Editing a nanobody against a bacterial pyridoxamine 5'-phosphate oxidase family protein

The target is a bacterial pyridoxamine 5'-phosphate oxidase family protein: MTLKEYFTTTEGTAVLSTADREGNVNSAIYARPHVMDDGRLAFLMRERLSYANISSNPRAAYLFKENGPGYQGKRLILNKVDESDDQELVESLRRTSHGSKKGDDITRVVYFQVTKELPLVGSGE

The starting nanobody, numbered sequentially rather than by an antibody scheme: QVQLVESGGGSVQPGESLRLSCQASGRGADFFMMAWYRQAPGKQRELVARITGVGFTKYGDSAWGRFTISRDNTRNTVYLQMTSLNVEDTAVYYCNGVGYRYSKGFEILDYWGRGTQVTVSS

The predicted pose of the binder on its target:
Amino acid sequence: MTLKEYFTTTEGTAVLSTADREGNVNSAIYARPHVMDDGRLAFLMRERLSYANISSNPRAAYLFKENGPGYQGKRLILNKVDESDDQELVESLRRTSHGSKKGDDITRVVYFQVTKELPLVGSGE
Amino acid sequence: QVQLVESGGGSVQPGESLRLSCQASGRGADFFMMAWYRQAPGKQRELVARITGVGFTKYGDSAWGRFTISRDNTRNTVYLQMTSLNVEDTAVYYCNGVGYRYSKGFEILDYWGRGTQVTVSS
């Protein structure tokens, strides 16, 4: 199953972990990424601590736990490679919810390359 | 207190070059993003270029291909190398630094310099 198929068909809860230049870590809840045709992951990121961190340090980790009992899911090791503030693109990537809107903060599309794909539990190769 | 001080502005003829510098100083002057904006008389302020701490850049339409932004993180300094200047580039150029504070919560802090005049006239 490709990552695109996986994130299209699988629901769960996820954490994006980021760090500043000095290695001070932040973890925040993030929705499933959009998987691009070239294999990059796209996240909608508000101008908050996670975005400030990846502006100083492009490395990140994404931990995804599937709904249900047990510990099924994935760990993705990521590196930021691009971003866009095109608001038409941002809006095209929002997933429908019951009319919910983001806050007033600037939202950008942030692109990451996946450098490793690991199971949620088990050996890290 | 945080201060941003621009320098390098002045008067030049069309086709010439200028290099602007902006020195950031003060407690909390470690910005995750720095930028140059400009405002010509009677116009709204517009982005010229921005750069993150890891070097990702974006250029405004008017700067594309002619201007280069760079930063020296150890000196907390951002530069704008401007080439092939024309009369439409006449404006006050402002340095911008974006940082954050995490006290009772996360807060974006937006700092601006006082600006430096660039005048292009024949």

Every structure and binding outcome described here comes from computational prediction, and none has been measured.

1. The binder's Ile108, in CDR3, rests against the target's Glu47. Can anyone tell me whether the I108Y variant loses or gains affinity relative to the starting design, our template? It is predicted to lose a great deal. The variant cannot be placed reliably on the target, so there are no new contacts to read, though the tyrosine ring may be too bulky here.

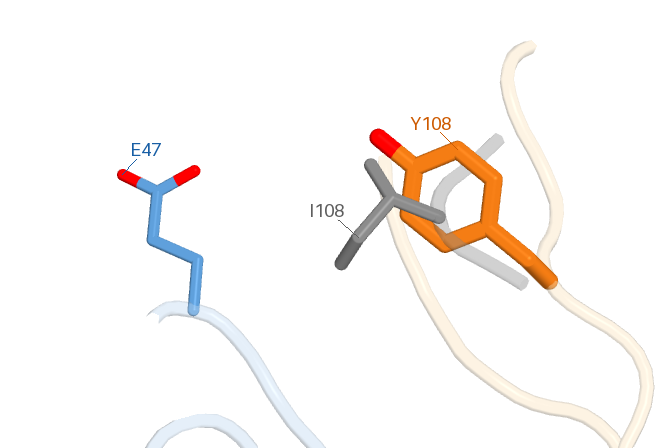
I108Y beside the target's Glu47, with the old side chain in gray, the new one in orange and target residues in blue. These views use one predicted model apiece and draw its polar contacts as dashes; the text follows the consensus of the predictions, so the two can differ.

2. The binder's Phe32, in CDR1, lies against Tyr51, Ala52 and Ser55 on a target helix. Does F32Y leave binding unchanged? Yes, predicted binding is about the same, and the template stays. Tyrosine keeps those contacts and adds a hydrogen bond to the target's Glu47, which perhaps only repays the cost of taking the hydroxyl out of water.

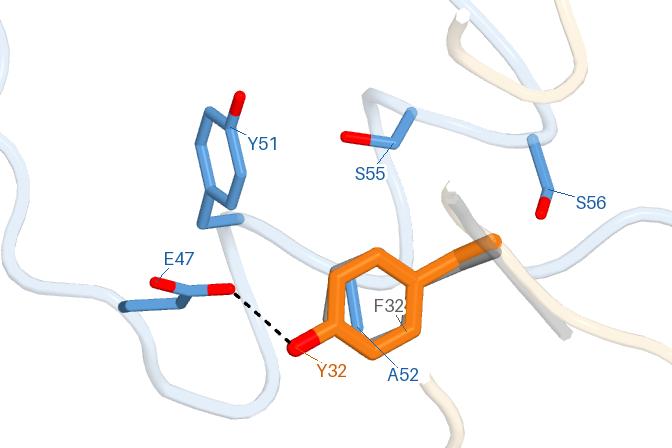
F32Y with the target's Glu47, Tyr51, Ala52 and Ser55.

3. The binder's Phe106, in CDR3, sits against the target's Arg48 and Leu49. Would you say F106Q tends to improve or spoil binding? It is predicted to spoil it badly, so Phe106 stays. No dependable bound arrangement emerges. A polar amide is probably a poor substitute for a ring that covers leucine and the hydrocarbon part of arginine.

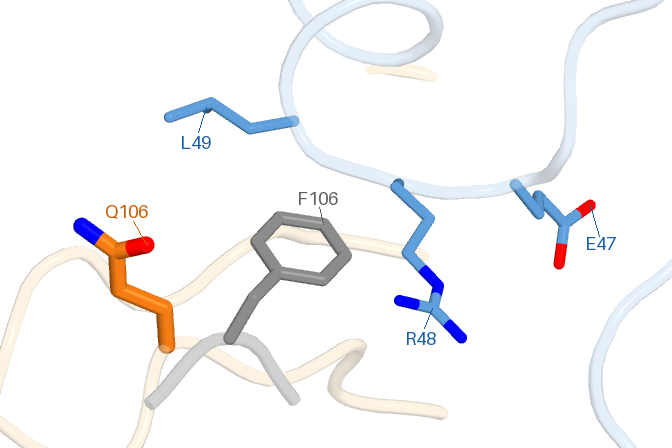
F106Q with the target's Glu47, Arg48 and Leu49.

4. Suppose we introduce F32L, where the binder's ring meets the target's Tyr51, Ala52 and Ser55. What happens to binding? Predicted binding decreases sharply, and the edit is dropped. The modelled nanobody finds no settled position. Since tyrosine is tolerated and leucine is not, this helix seems to need a flat aromatic face, with hydrophobicity alone falling short.

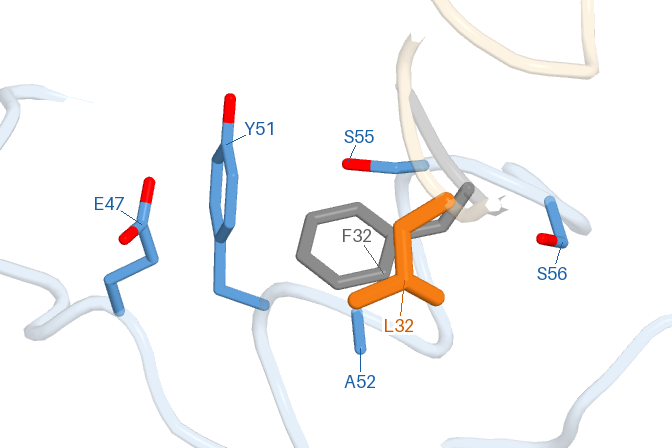
F32L, laid onto the template's pose, with the target's Tyr51, Ala52 and Ser55.

5. The binder's Asp110, in CDR3, has no consistent contact with the target. Does D110R impair binding? No, it greatly improves predicted binding, and this variant becomes the template. Arg110 forms a salt bridge with the target's Glu47, so the likely gain is a long, positive side chain reaching an acid that aspartate would repel. Elsewhere, the binder's Lys58 trades its salt bridge with the target's Asp85 for one with Asp82, and lies against Glu83, hydrogen bonding to its backbone.

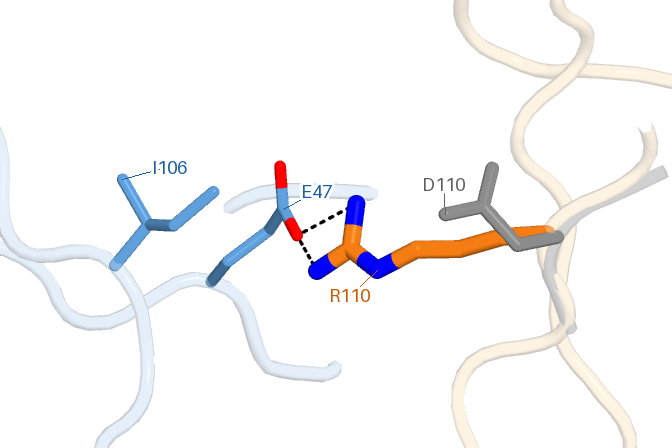
D110R with the target's Glu47 and Ile106.

6. Return to the binder's Phe106, against the target's Arg48 and Leu49. Does the F106L variant lose or gain affinity relative to the new template? It loses heavily in the prediction and is set aside. Its placement is too uncertain to show contacts, but with both glutamine and leucine faring poorly, the ring's size and shape probably matter.

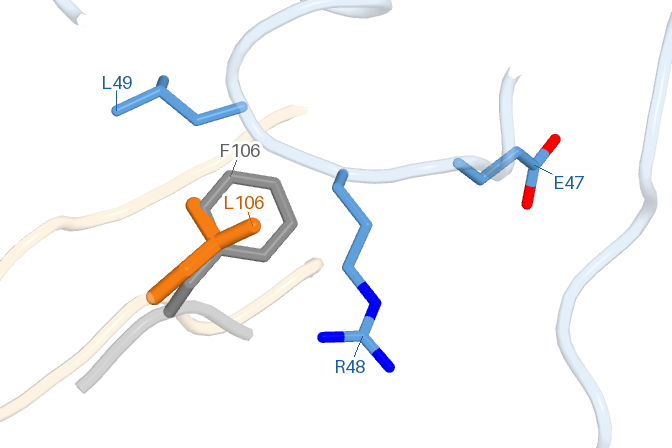
F106L with the target's Glu47, Arg48 and Leu49.

7. The binder's Gly53, in CDR2, only grazes the target's Ser55 in the template. Does G53Q leave binding unchanged? No, predicted binding goes up, and the edit joins the template. Gln53 lies against the target's Arg21 and Ser56, hydrogen bonds to Ser56, and makes a backbone-to-backbone hydrogen bond with Ser55. Filling the space beside glycine plausibly explains the gain, even though the binder's Lys58 lets go of the target's Asp82 and Glu83.

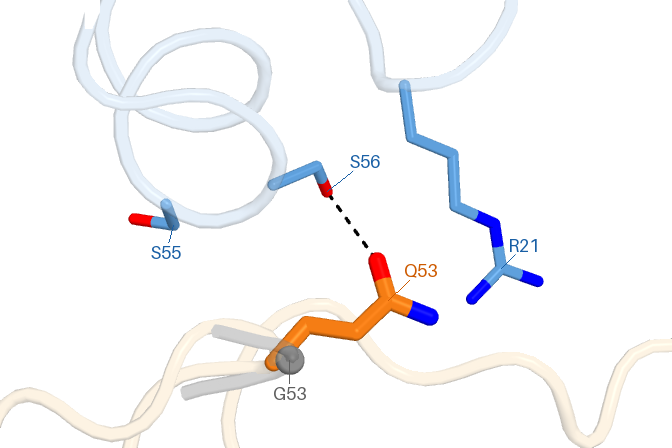
G53Q with the target's Arg21, Ser55 and Ser56.

8. The binder's Phe32 covers the target's Tyr51, Ala52 and Ser55, while its Phe56, in CDR2, rests on Lys80 and Val81 of a target strand. Do F32V and F56E together tend to improve or spoil binding? They are predicted to spoil it severely, and neither is kept. Val32 reaches only Ser55, and Glu56 forms a salt bridge with Lys80 but sits near the target's acidic Asp82 and Glu83. The binder's Gln53 and Val54 lose their hydrogen bonds to the helix, although its Lys58 regains bonds to Asp82 and Glu83 and its Tyr100 gains one to the target's Glu47. Lost packing and charge repulsion may both contribute, and this variant cannot separate them.

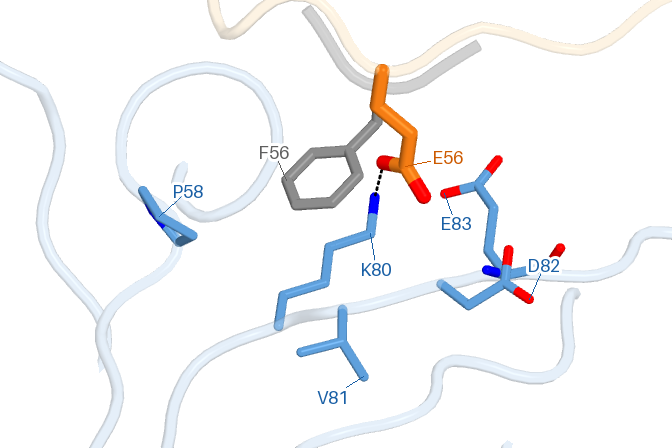
F56E with the target's Lys80, Val81, Asp82 and Glu83.

9. The binder's Gln53 touches the target's Arg21 and hydrogen bonds to Ser56 and the backbone of Ser55. If we make Q53M, what happens to binding? Predicted binding stays about where it is, and the template keeps glutamine. Methionine preserves the packing and the backbone bond but gives up the hydrogen bond to Ser56, which suggests that occupying this space matters more than that bond.

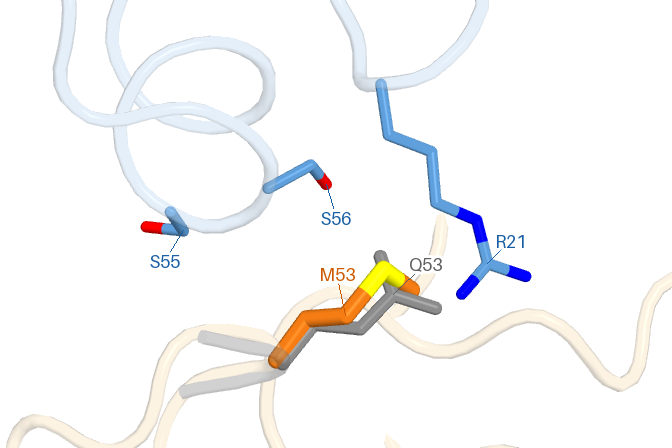
Q53M with the target's Arg21, Ser55 and Ser56.

10. In CDR2, the binder's Thr52 leans on the target's Ser55, and its Val54 touches Ser55 and Ser56 while bonding backbone to backbone with Ser55. Do T52S and V54A together impair binding? No, they improve predicted binding, and both enter the template. Ser52 still touches Ser55 and now hydrogen bonds to its backbone, while Ala54 keeps its own backbone bond and the contact with Ser56. Smaller side chains may let the loop fit the helix better, but neither edit can be credited alone.

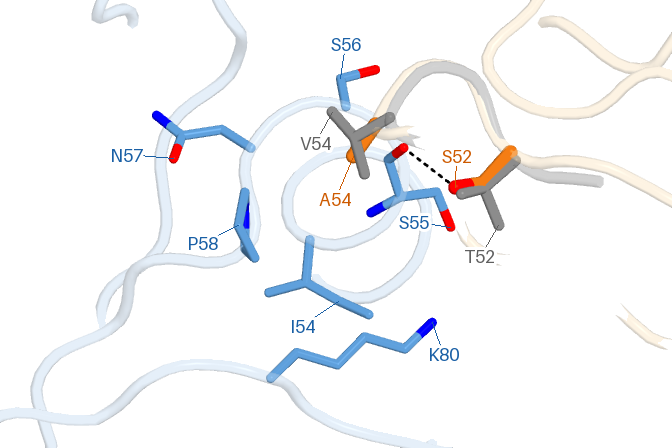
T52S and V54A with the target's Ile54, Ser55, Ser56, Asn57, Pro58 and Lys80.

11. The binder's Phe32 still lies on the target's Tyr51, Ala52 and Ser55. Who can tell me whether F32Y loses or gains affinity on this template? The prediction shows no real gain or loss, so phenylalanine remains. Tyrosine again keeps the packing and hydrogen bonds to the target's Glu47, while the binder's Asp30 loses its salt bridge with the target's Arg21. The ring still appears to be what counts.

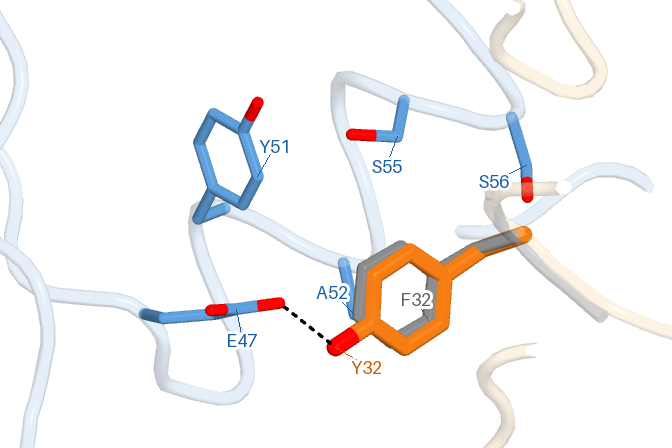
F32Y with the target's Glu47, Tyr51, Ala52 and Ser55.

12. The binder's Met33, in CDR1, contacts the target's Tyr51. Does M33L leave binding unchanged? Yes, computed binding is essentially unchanged, and Met33 stays. Leucine only brushes the target's Glu47, Tyr51, Ser55 and Arg108, while the binder's Phe32 picks up a contact with Glu47. Either methionine contributes little, or these small contacts make up for it.

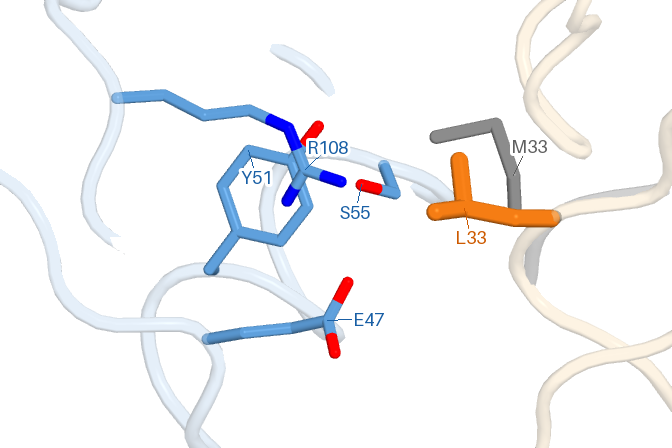
M33L with the target's Glu47, Tyr51, Ser55 and Arg108.

13. The binder's Ser52 hydrogen bonds to the backbone of the target's Ser55, and its Phe106 covers the target's Arg48 and Leu49. Would you expect S52R with F106L to improve or spoil binding? The pair is predicted to spoil it badly and is discarded. There is no trustworthy complex to inspect. F106L alone is very damaging on an earlier template and could account for this, so the effect of Arg52 remains unknown.

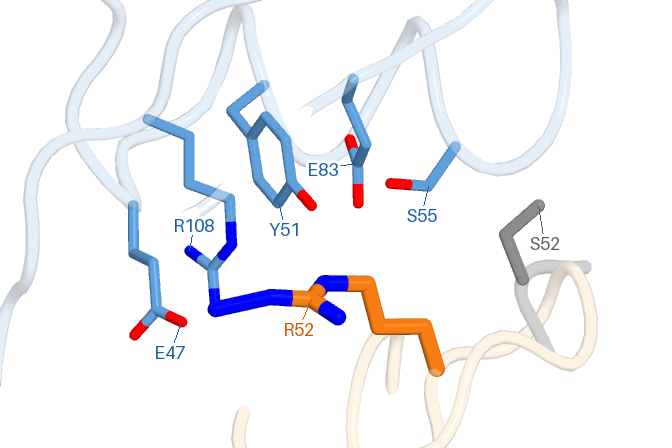
S52R with the target's Glu47, Tyr51, Ser55, Glu83 and Arg108.

14. The binder's Phe56 now rests on the target's Pro58, Lys80 and Val81. What happens to binding if we introduce F56W? Predicted binding holds roughly steady, and the template is unchanged. Tryptophan lies against the target's Asp82 and Glu83 instead, apparently exchanging one patch of surface for another of similar value.

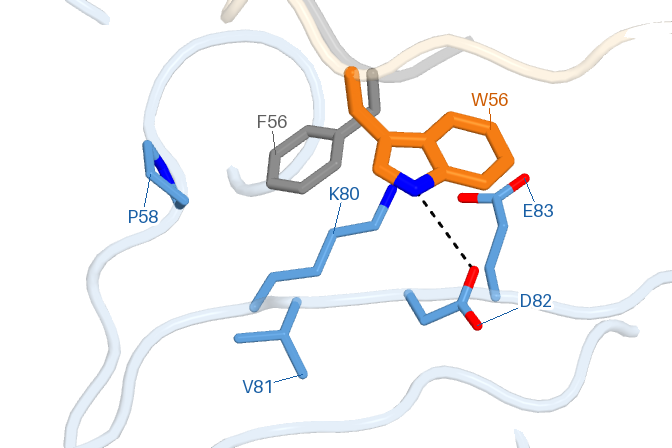
F56W with the target's Pro58, Lys80, Val81, Asp82 and Glu83.

15. The binder's Arg110 forms a salt bridge with the target's Glu47. Does R110D impair binding? Yes, predicted binding is impaired, so arginine stays. Aspartate makes no lasting contact with the target, which supports the idea that the charge pair still helps after the CDR2 edits.

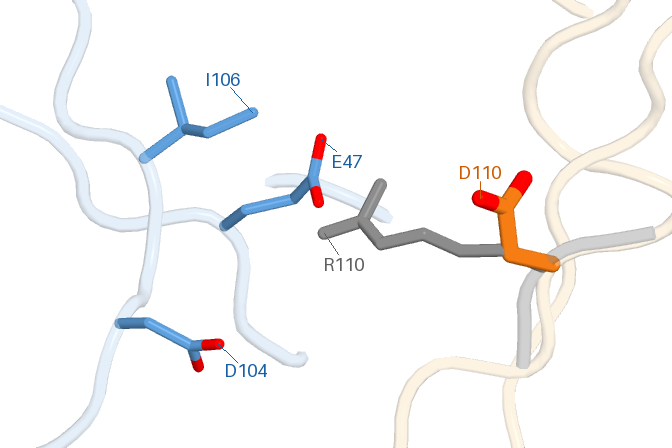
R110D with the target's Glu47, Asp104 and Ile106.

The best design is the variant from step 10, which carries T52S, G53Q, V54A and D110R. It is predicted to bind far better than the start, with a confidently modelled interface: QVQLVESGGGSVQPGESLRLSCQASGRGADFFMMAWYRQAPGKQRELVARISQAGFTKYGDSAWGRFTISRDNTRNTVYLQMTSLNVEDTAVYYCNGVGYRYSKGFEILRYWGRGTQVTVSS

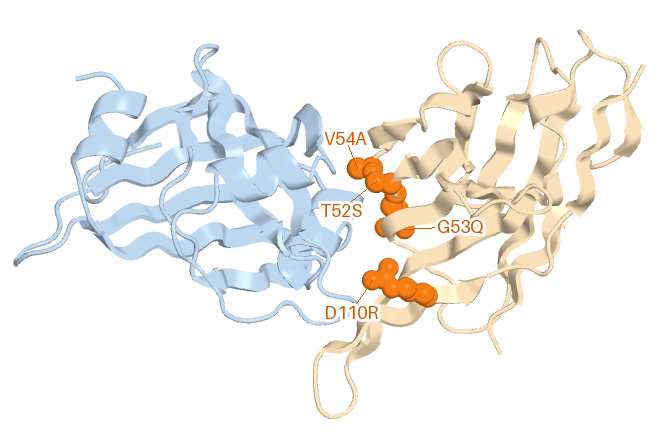
The final complex, with the target in pale blue, the binder in pale orange and the side chains that differ from the start as orange spheres.

What, then, does this target want from a binder? The predictions favor aromatic rings against its helix: phenylalanine or tyrosine at binder position 32, over the target's Tyr51, Ala52 and Ser55, and phenylalanine at 106, over its Arg48 and Leu49. They favor arginine at 110, opposite the target's Glu47. Around the target's Ser55 and Ser56, they favor a long side chain at binder position 53, glutamine or methionine, with the small pair Ser52 and Ala54 tested only together and beside glutamine.

There is more freedom at binder position 33, which accepts leucine, and at 56, which accepts tryptophan. The binder's Asp30, Arg50 and Lys58 supply salt bridges, and its Tyr100 and Tyr102 cover the target's Leu49, but no edit tests their importance.

The predictions argue against losing the ring at binder position 32 or 106, even to leucine, against enlarging Ile108 to tyrosine, and against aspartate at 110. Glutamate at 56, near the target's acidic strand, and arginine at 52 call for caution, although each appears only alongside the loss of an important ring.